# Reshaping a minibinder against phosphopantetheine adenylyltransferase

A tyrosine on a β-strand marked this site on phosphopantetheine adenylyltransferase, an enzyme of coenzyme A biosynthesis, offering both a ring to pack against and a backbone for hydrogen bonds. Nearby lay a helix bearing phenylalanines and glutamates, and loops with hydrophobic side chains.

Target sequence: MVIGMYPGSFDPITFGHIDIAARASQMFDKVYIAVVYTKPSKAFWFTTEERVELCREATSHLKNVEVISYTGLSVDTAKELDAKAMVRGLRMGSDFEYEFELDLNNQKLAPEIDTVYLISKLEHIYIKSSLLREIVESKGRIDHIVPPNVKAALEERSRSAI

Starting binder, a helical protein of 82 residues: GEEEVWEKLQQAVDILNDPEQKSKLSPEQFYKIFQIIYKIMEKLQKGEMTPEKATKVIEKVIKAIKELDIEELKAILEVLNQ

Modelled complex:
């Protein structure tokens, strides 16, 4: 069984993330979406458990995708899962230099675990979480960015912040 | 159009996913390829490059990766940074 792991914050999961997960689900026998544990803070829209549940709902149509949370280094979780590869989504708005250095470090720590790079479709590639936050706070439309369950959660969270 | 660009971007990235091809690349070459990919995506987002022109540039990138032509990759990146 060939296993892939897709780690990230997913705060929240977007159509760009779902596109990557769907692509990964066609490449591997099983895919784990691995949500990094974060302590409660204002830096995150959602708690780790909320992010896990949003991911589960958003990817329920993908039969070979399972959502978990993890702590510590993503490569250690990948080893625990016996993952052949970690999936990395390429999209606009990421800190390119920082993420490249993380990829190099992961390869040194676990050379037996591959990194697989996937690009989401162009219609989803340009949205980063800070832009999503700005759009939500300005009460802009997000139907093209996130699925209905995530939209509802963002709208509820935005009302509570007011 | 945009669908062809996406297919070409993924083709370039798929070369990096091939373990045999990946093993031939230095960290510097890997970094340069990622720089090119992100710059193309940025120019497409800003409307500074048409999908048709991006497709042609990506084809040159794919060829340069397969031939391990670091000087061509550097030249492509220099043009994109102008």

Every structure and every shift in binding described here came from computation, not experiment. Of the residues named below, Arg23 and those numbered 90 or higher belong to the target, and the rest to the binder.

## 1. V5S, V13T and L44V

In the starting binder, Val5 touched Leu122, Val13 lay against Leu90, Tyr117 and Ile119, and Leu44 grazed Tyr126. Predicted affinity decreased when all three were replaced, so the start remained the running best. Thr13 kept only Tyr117, and the other two made no lasting contact, suggesting a loss of useful hydrophobic packing.

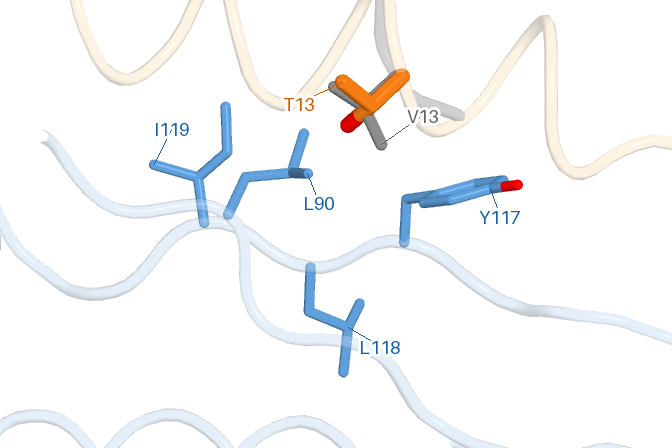
V13T beside target Leu90, Tyr117 and Ile119, with the old side chain gray, the new one orange and target residues blue. Dashes in these pictures mark polar contacts in a single prediction; some don't hold up in repeat predictions, and the text doesn't count them.

## 2. Y31R and F34L

On the binder's third helix, Tyr31 rested on Phe96 and Phe100, and Phe34 on Leu90, Phe100 and Tyr117. This pair of substitutions was predicted to improve binding and was carried forward. Arg31 kept both phenylalanine contacts and added a salt bridge to Glu97, while Leu34 settled against Phe96, Glu99 and Phe100. Arginine plausibly suited this patch because its stem can lie on rings while its tip reaches an acid, though Leu34 may also have contributed.

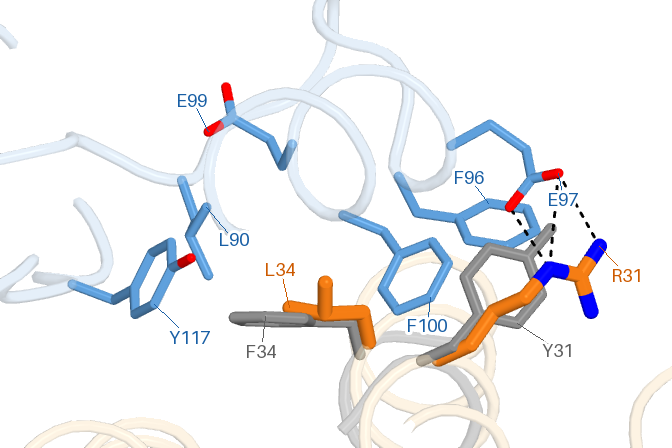
Y31R and F34L with target Phe96, Glu97, Glu99 and Phe100.

## 3. L9S, M41F and Q45E

Leu9 contacted Ile119, Met41 touched Arg91 and Ile125, and Gln45 met Met92 and Tyr126. Together the substitutions were predicted to be advantageous, giving a new running best. Phe41 lay against Met92 and Ile125, and its backbone hydrogen-bonded to Tyr126. Glu45 kept Tyr126, and Ser9 only brushed Ile119. The ring may have fitted these loops better, but its effect was not isolated.

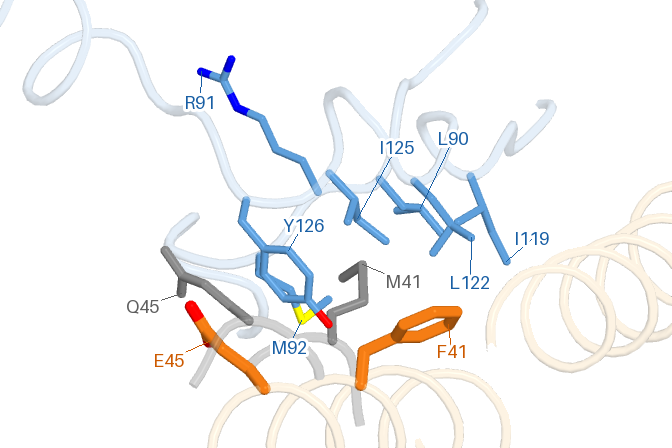
M41F and Q45E with target Met92, Ile125 and Tyr126.

## 4. Q10R and F41L

Gln10, on the first helix, hydrogen-bonded to Arg23 and the Ile119 backbone, while Phe41 touched Met92 and Ile125. Predicted affinity decreased sharply, and the variant was dropped. Arg10 lost both bonds and put a positive charge beside the target's Arg23, and Leu41 no longer reached Ile125. Either repulsion or poorer packing could have been responsible.

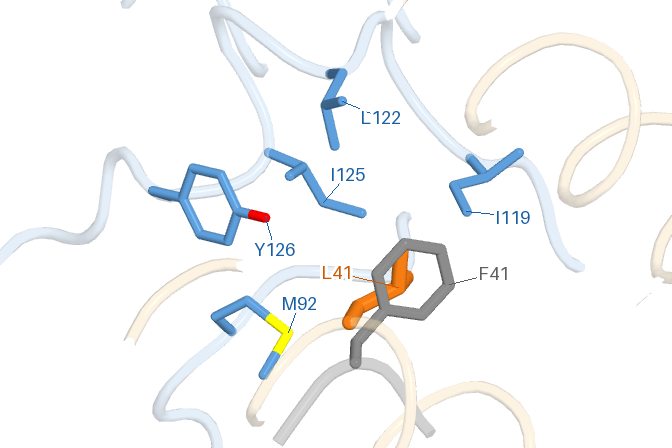
F41L with target Met92, Ile125 and Tyr126.

## 5. F30W and F41Y

Phe30 leaned on Tyr117, and Phe41 on Met92 and Ile125. Enlarging both was predicted to be tolerated, with little change, and the running best stood. Trp30 spread across Phe100, Asp103, Leu104, Gln107 and Tyr117, and Tyr41 added Ile119. However, the binder's Lys22 lost its links to Asp114 and Thr115, so gains and losses may have cancelled.

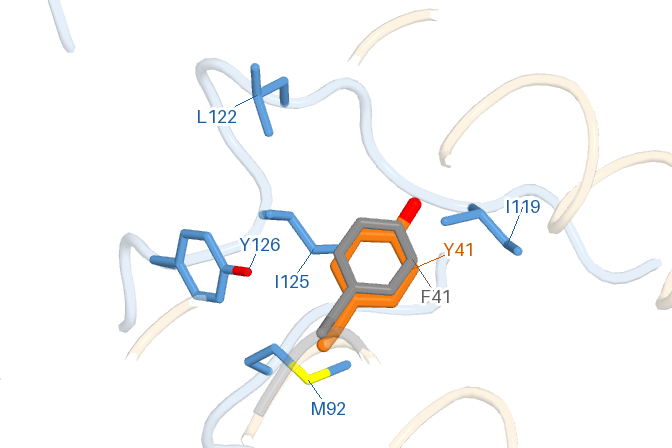
F41Y with target Met92, Ile119 and Ile125.

## 6. K22E, P27A and F41H

Lys22, on the second helix, formed a salt bridge with Asp114 and a hydrogen bond to the Thr115 backbone. Pro27 touched Leu104, and Phe41 sat against Met92 and Ile125. The variant was predicted to be very damaging and was discarded. It could not be placed reliably on the target, so its contacts were unknown. Charge reversal near Asp114 and a polar ring among hydrophobic residues were possible causes.

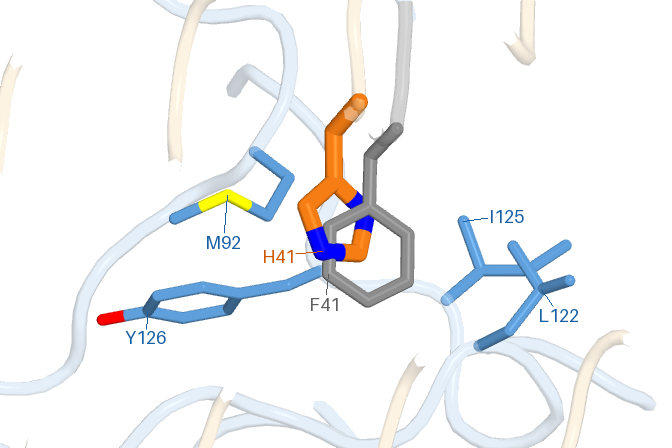
F41H with target Met92, Leu122, Ile125 and Tyr126.

## 7. Q10W

Gln10 touched Leu118 besides bonding to Arg23 and the Ile119 backbone. Tryptophan alone was predicted to impair binding severely, so glutamine stayed. Trp10 kept the backbone bond but lost the one to Arg23, and the binder's Trp6 lost its bond to Ile119. As with arginine, a bulkier side chain seemed to disturb a closely fitted polar network.

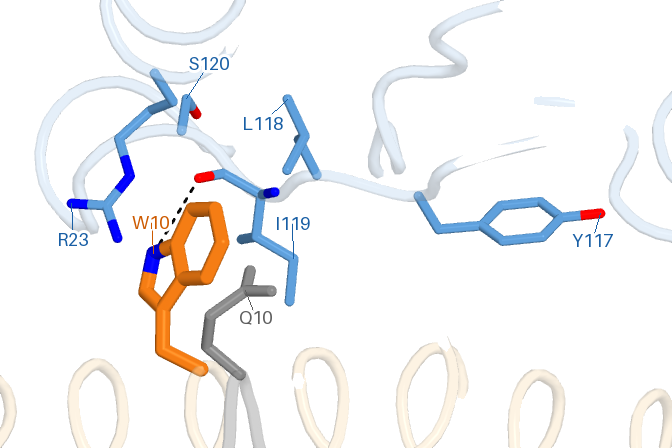
Q10W with target Arg23, Leu118 and Ile119.

## 8. W6Y and R31Y

Trp6 covered Arg23 and the stretch from Ile119 to Leu122, bonding to its backbone, while Arg31 joined Phe96, Phe100 and Glu97. A large decrease in predicted affinity ruled out the two tyrosines. Tyr6 hydrogen-bonded to Arg23 instead of the backbone, and Tyr31 retained only Phe100. Two anchors had probably been weakened at once.

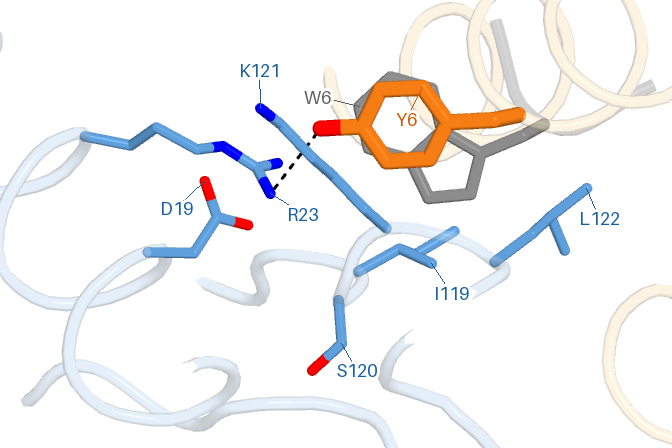
W6Y with target Arg23, Ile119, Ser120, Lys121 and Leu122.

## 9. P27E, R31Y and F41M

Along the third helix, Pro27 met Leu104, Arg31 paired with Glu97, and Phe41 contacted Met92, Ile125 and Tyr126. The combination was predicted to be highly harmful and was not kept. Glu27 scarcely reached Leu104, Tyr31 replaced the salt bridge with a hydrogen bond, and Met41 lost the backbone bond to Tyr126. Restoring two starting residues may have undone earlier gains.

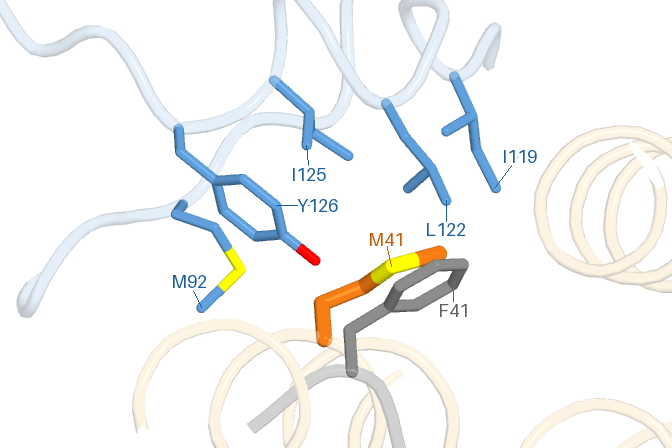
F41M with target Met92, Leu122, Ile125 and Tyr126.

## 10. E3Y and Y38P

Glu3 only skimmed Leu122, whereas Tyr38 pressed against Leu90 and Phe96. Predicted affinity decreased steeply, leaving the running best unchanged. Tyr3 remained peripheral, and Pro38 lost Phe96. Proline was the likelier cause, since it removed a ring and cannot donate the backbone hydrogen bond that a helix needs.

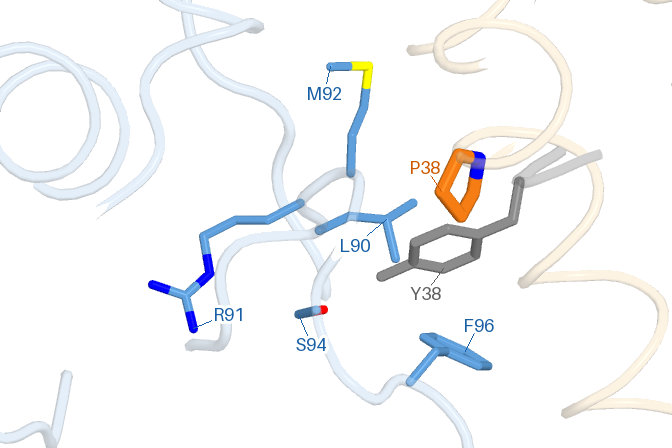
Y38P with target Leu90, Ser94 and Phe96.

## 11. F30M

Phe30, early in the third helix, had Tyr117 as its partner. Methionine was predicted to be helpful, and this variant became the running best. Met30 lay against Phe100 instead, and the binder's distant Glu3 gained contact with Leu122. A flexible chain perhaps fitted more comfortably than either ring tried here, even though tryptophan had touched more of the target.

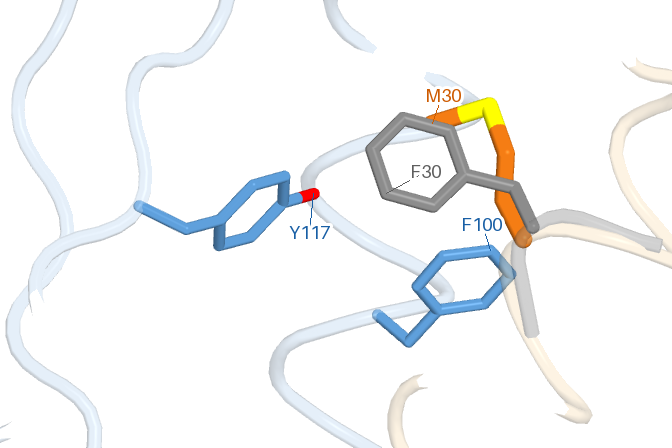
F30M with target Phe100 and Tyr117.

## 12. Y38W, L44F and E45R

Tyr38 now contacted Leu90, Met92 and Phe96 and hydrogen-bonded to Ser94. Leu44 grazed Tyr126, and Glu45 rested on it. These substitutions were predicted to impair binding greatly and were set aside. Trp38 added Arg91 but lost the Ser94 bond, Phe44 brushed Leu122, and Arg45 stayed on Tyr126. Phe41 also lost its backbone bond to Tyr126, so missing hydrogen bonds may have outweighed added packing.

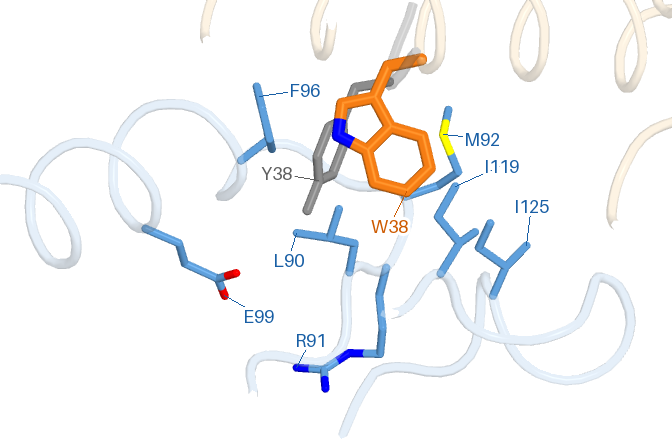
Y38W with target Leu90, Arg91, Met92 and Phe96.

## 13. E2F

Glu2, at the start of the first helix, lay against Leu122. With phenylalanine there, predicted affinity decreased markedly, and glutamate was retained. Phe2 still touched Leu122, while scattered contacts came and went elsewhere. These shifts did not clearly explain so large an effect.

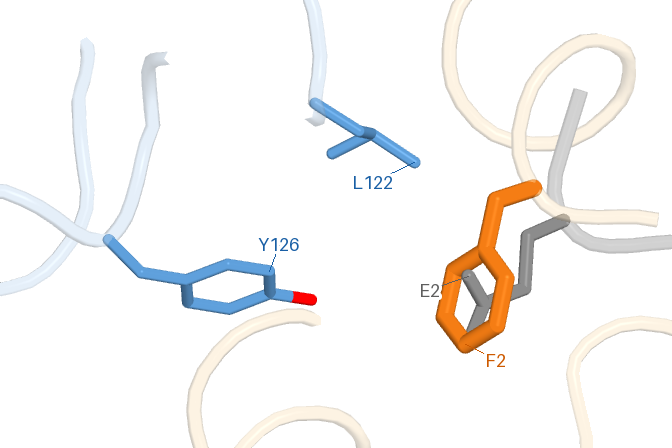
E2F with target Leu122 and Tyr126.

## 14. R31N and Y38F

Arg31 by now formed salt bridges with Glu97 and Glu101, and Tyr38 bonded to Ser94 amid its hydrophobic neighbors. The pair was predicted to be strongly damaging and went no further. Asn31 touched only Phe100, and Phe38 preserved the ring packing without the Ser94 bond. Loss of the charge, the hydroxyl or both was the likely reason.

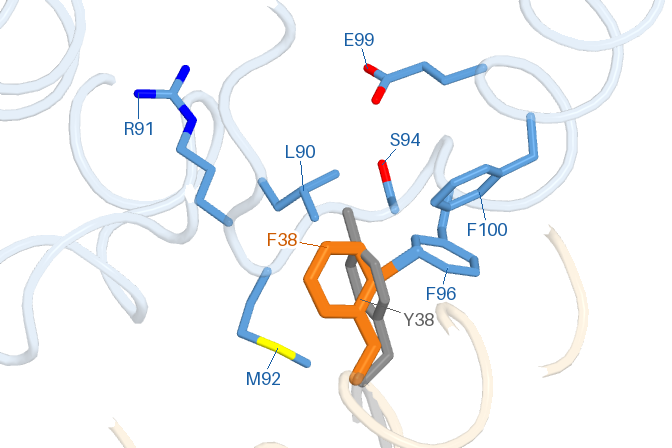
Y38F with target Leu90, Met92, Ser94 and Phe96.

## 15. P19A and F41M

Pro19, in the second helix, made glancing contact with Asp114, while Phe41 nestled against Met92, Ile125 and Tyr126. This variant was predicted to be very harmful and was rejected. Ala19 had no stable partner, Met41 traded packing on Tyr126 for Leu122, and Trp6 lost packing against Ser120 and Leu122. That again suggested a preference for a ring at position 41, although removing the proline could also have mattered.

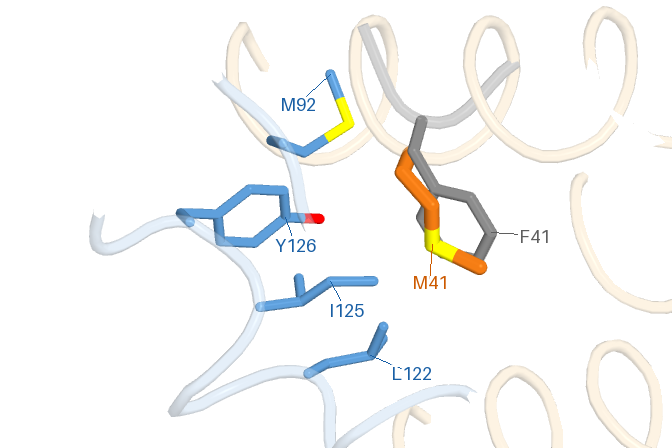
F41M with target Met92, Leu122, Ile125 and Tyr126.

## What the target wants from a binder

The best design overall was variant 11, carrying L9S, F30M, Y31R, F34L, M41F and Q45E. Its predicted binding was far better than that of the start, and its interface was modelled with confidence.

Final sequence: GEEEVWEKSQQAVDILNDPEQKSKLSPEQMRKILQIIYKIFEKLEKGEMTPEKATKVIEKVIKAIKELDIEELKAILEVLNQ

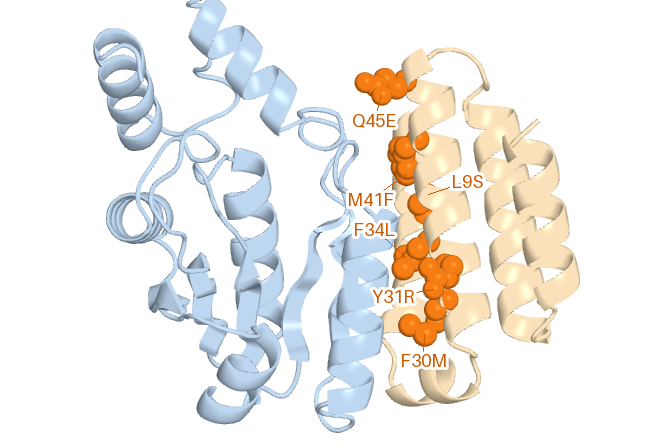
The final complex, with the target pale blue, the binder pale orange and side chains that differ from the start as orange spheres.

On the binder's first helix, the predictions favored tryptophan at position 6 and glutamine at 10, which engaged Arg23 and the target's backbone. Val13 supplied hydrophobic packing, and Asn17, never varied, bonded to the Tyr117 backbone.

On the third helix, they favored flexible methionine at 30 against Phe100, arginine at 31 to reach Glu97 and Glu101, and leucine at 34 among the aromatic rings. Tyrosine at 38 combined packing with a bond to Ser94, and phenylalanine, or perhaps tyrosine, suited 41 beside Met92 and Ile125. Of these third-helix preferences, only Met30 was isolated by a single substitution.

The predictions argued against bulk at position 10 and phenylalanine at 2. Less directly, they disfavored losing the charge at 31, replacing Tyr38, placing an acid at 22, or putting leucine, methionine or histidine at 41. Matching the local chemistry appeared to matter more than simply touching more of the target.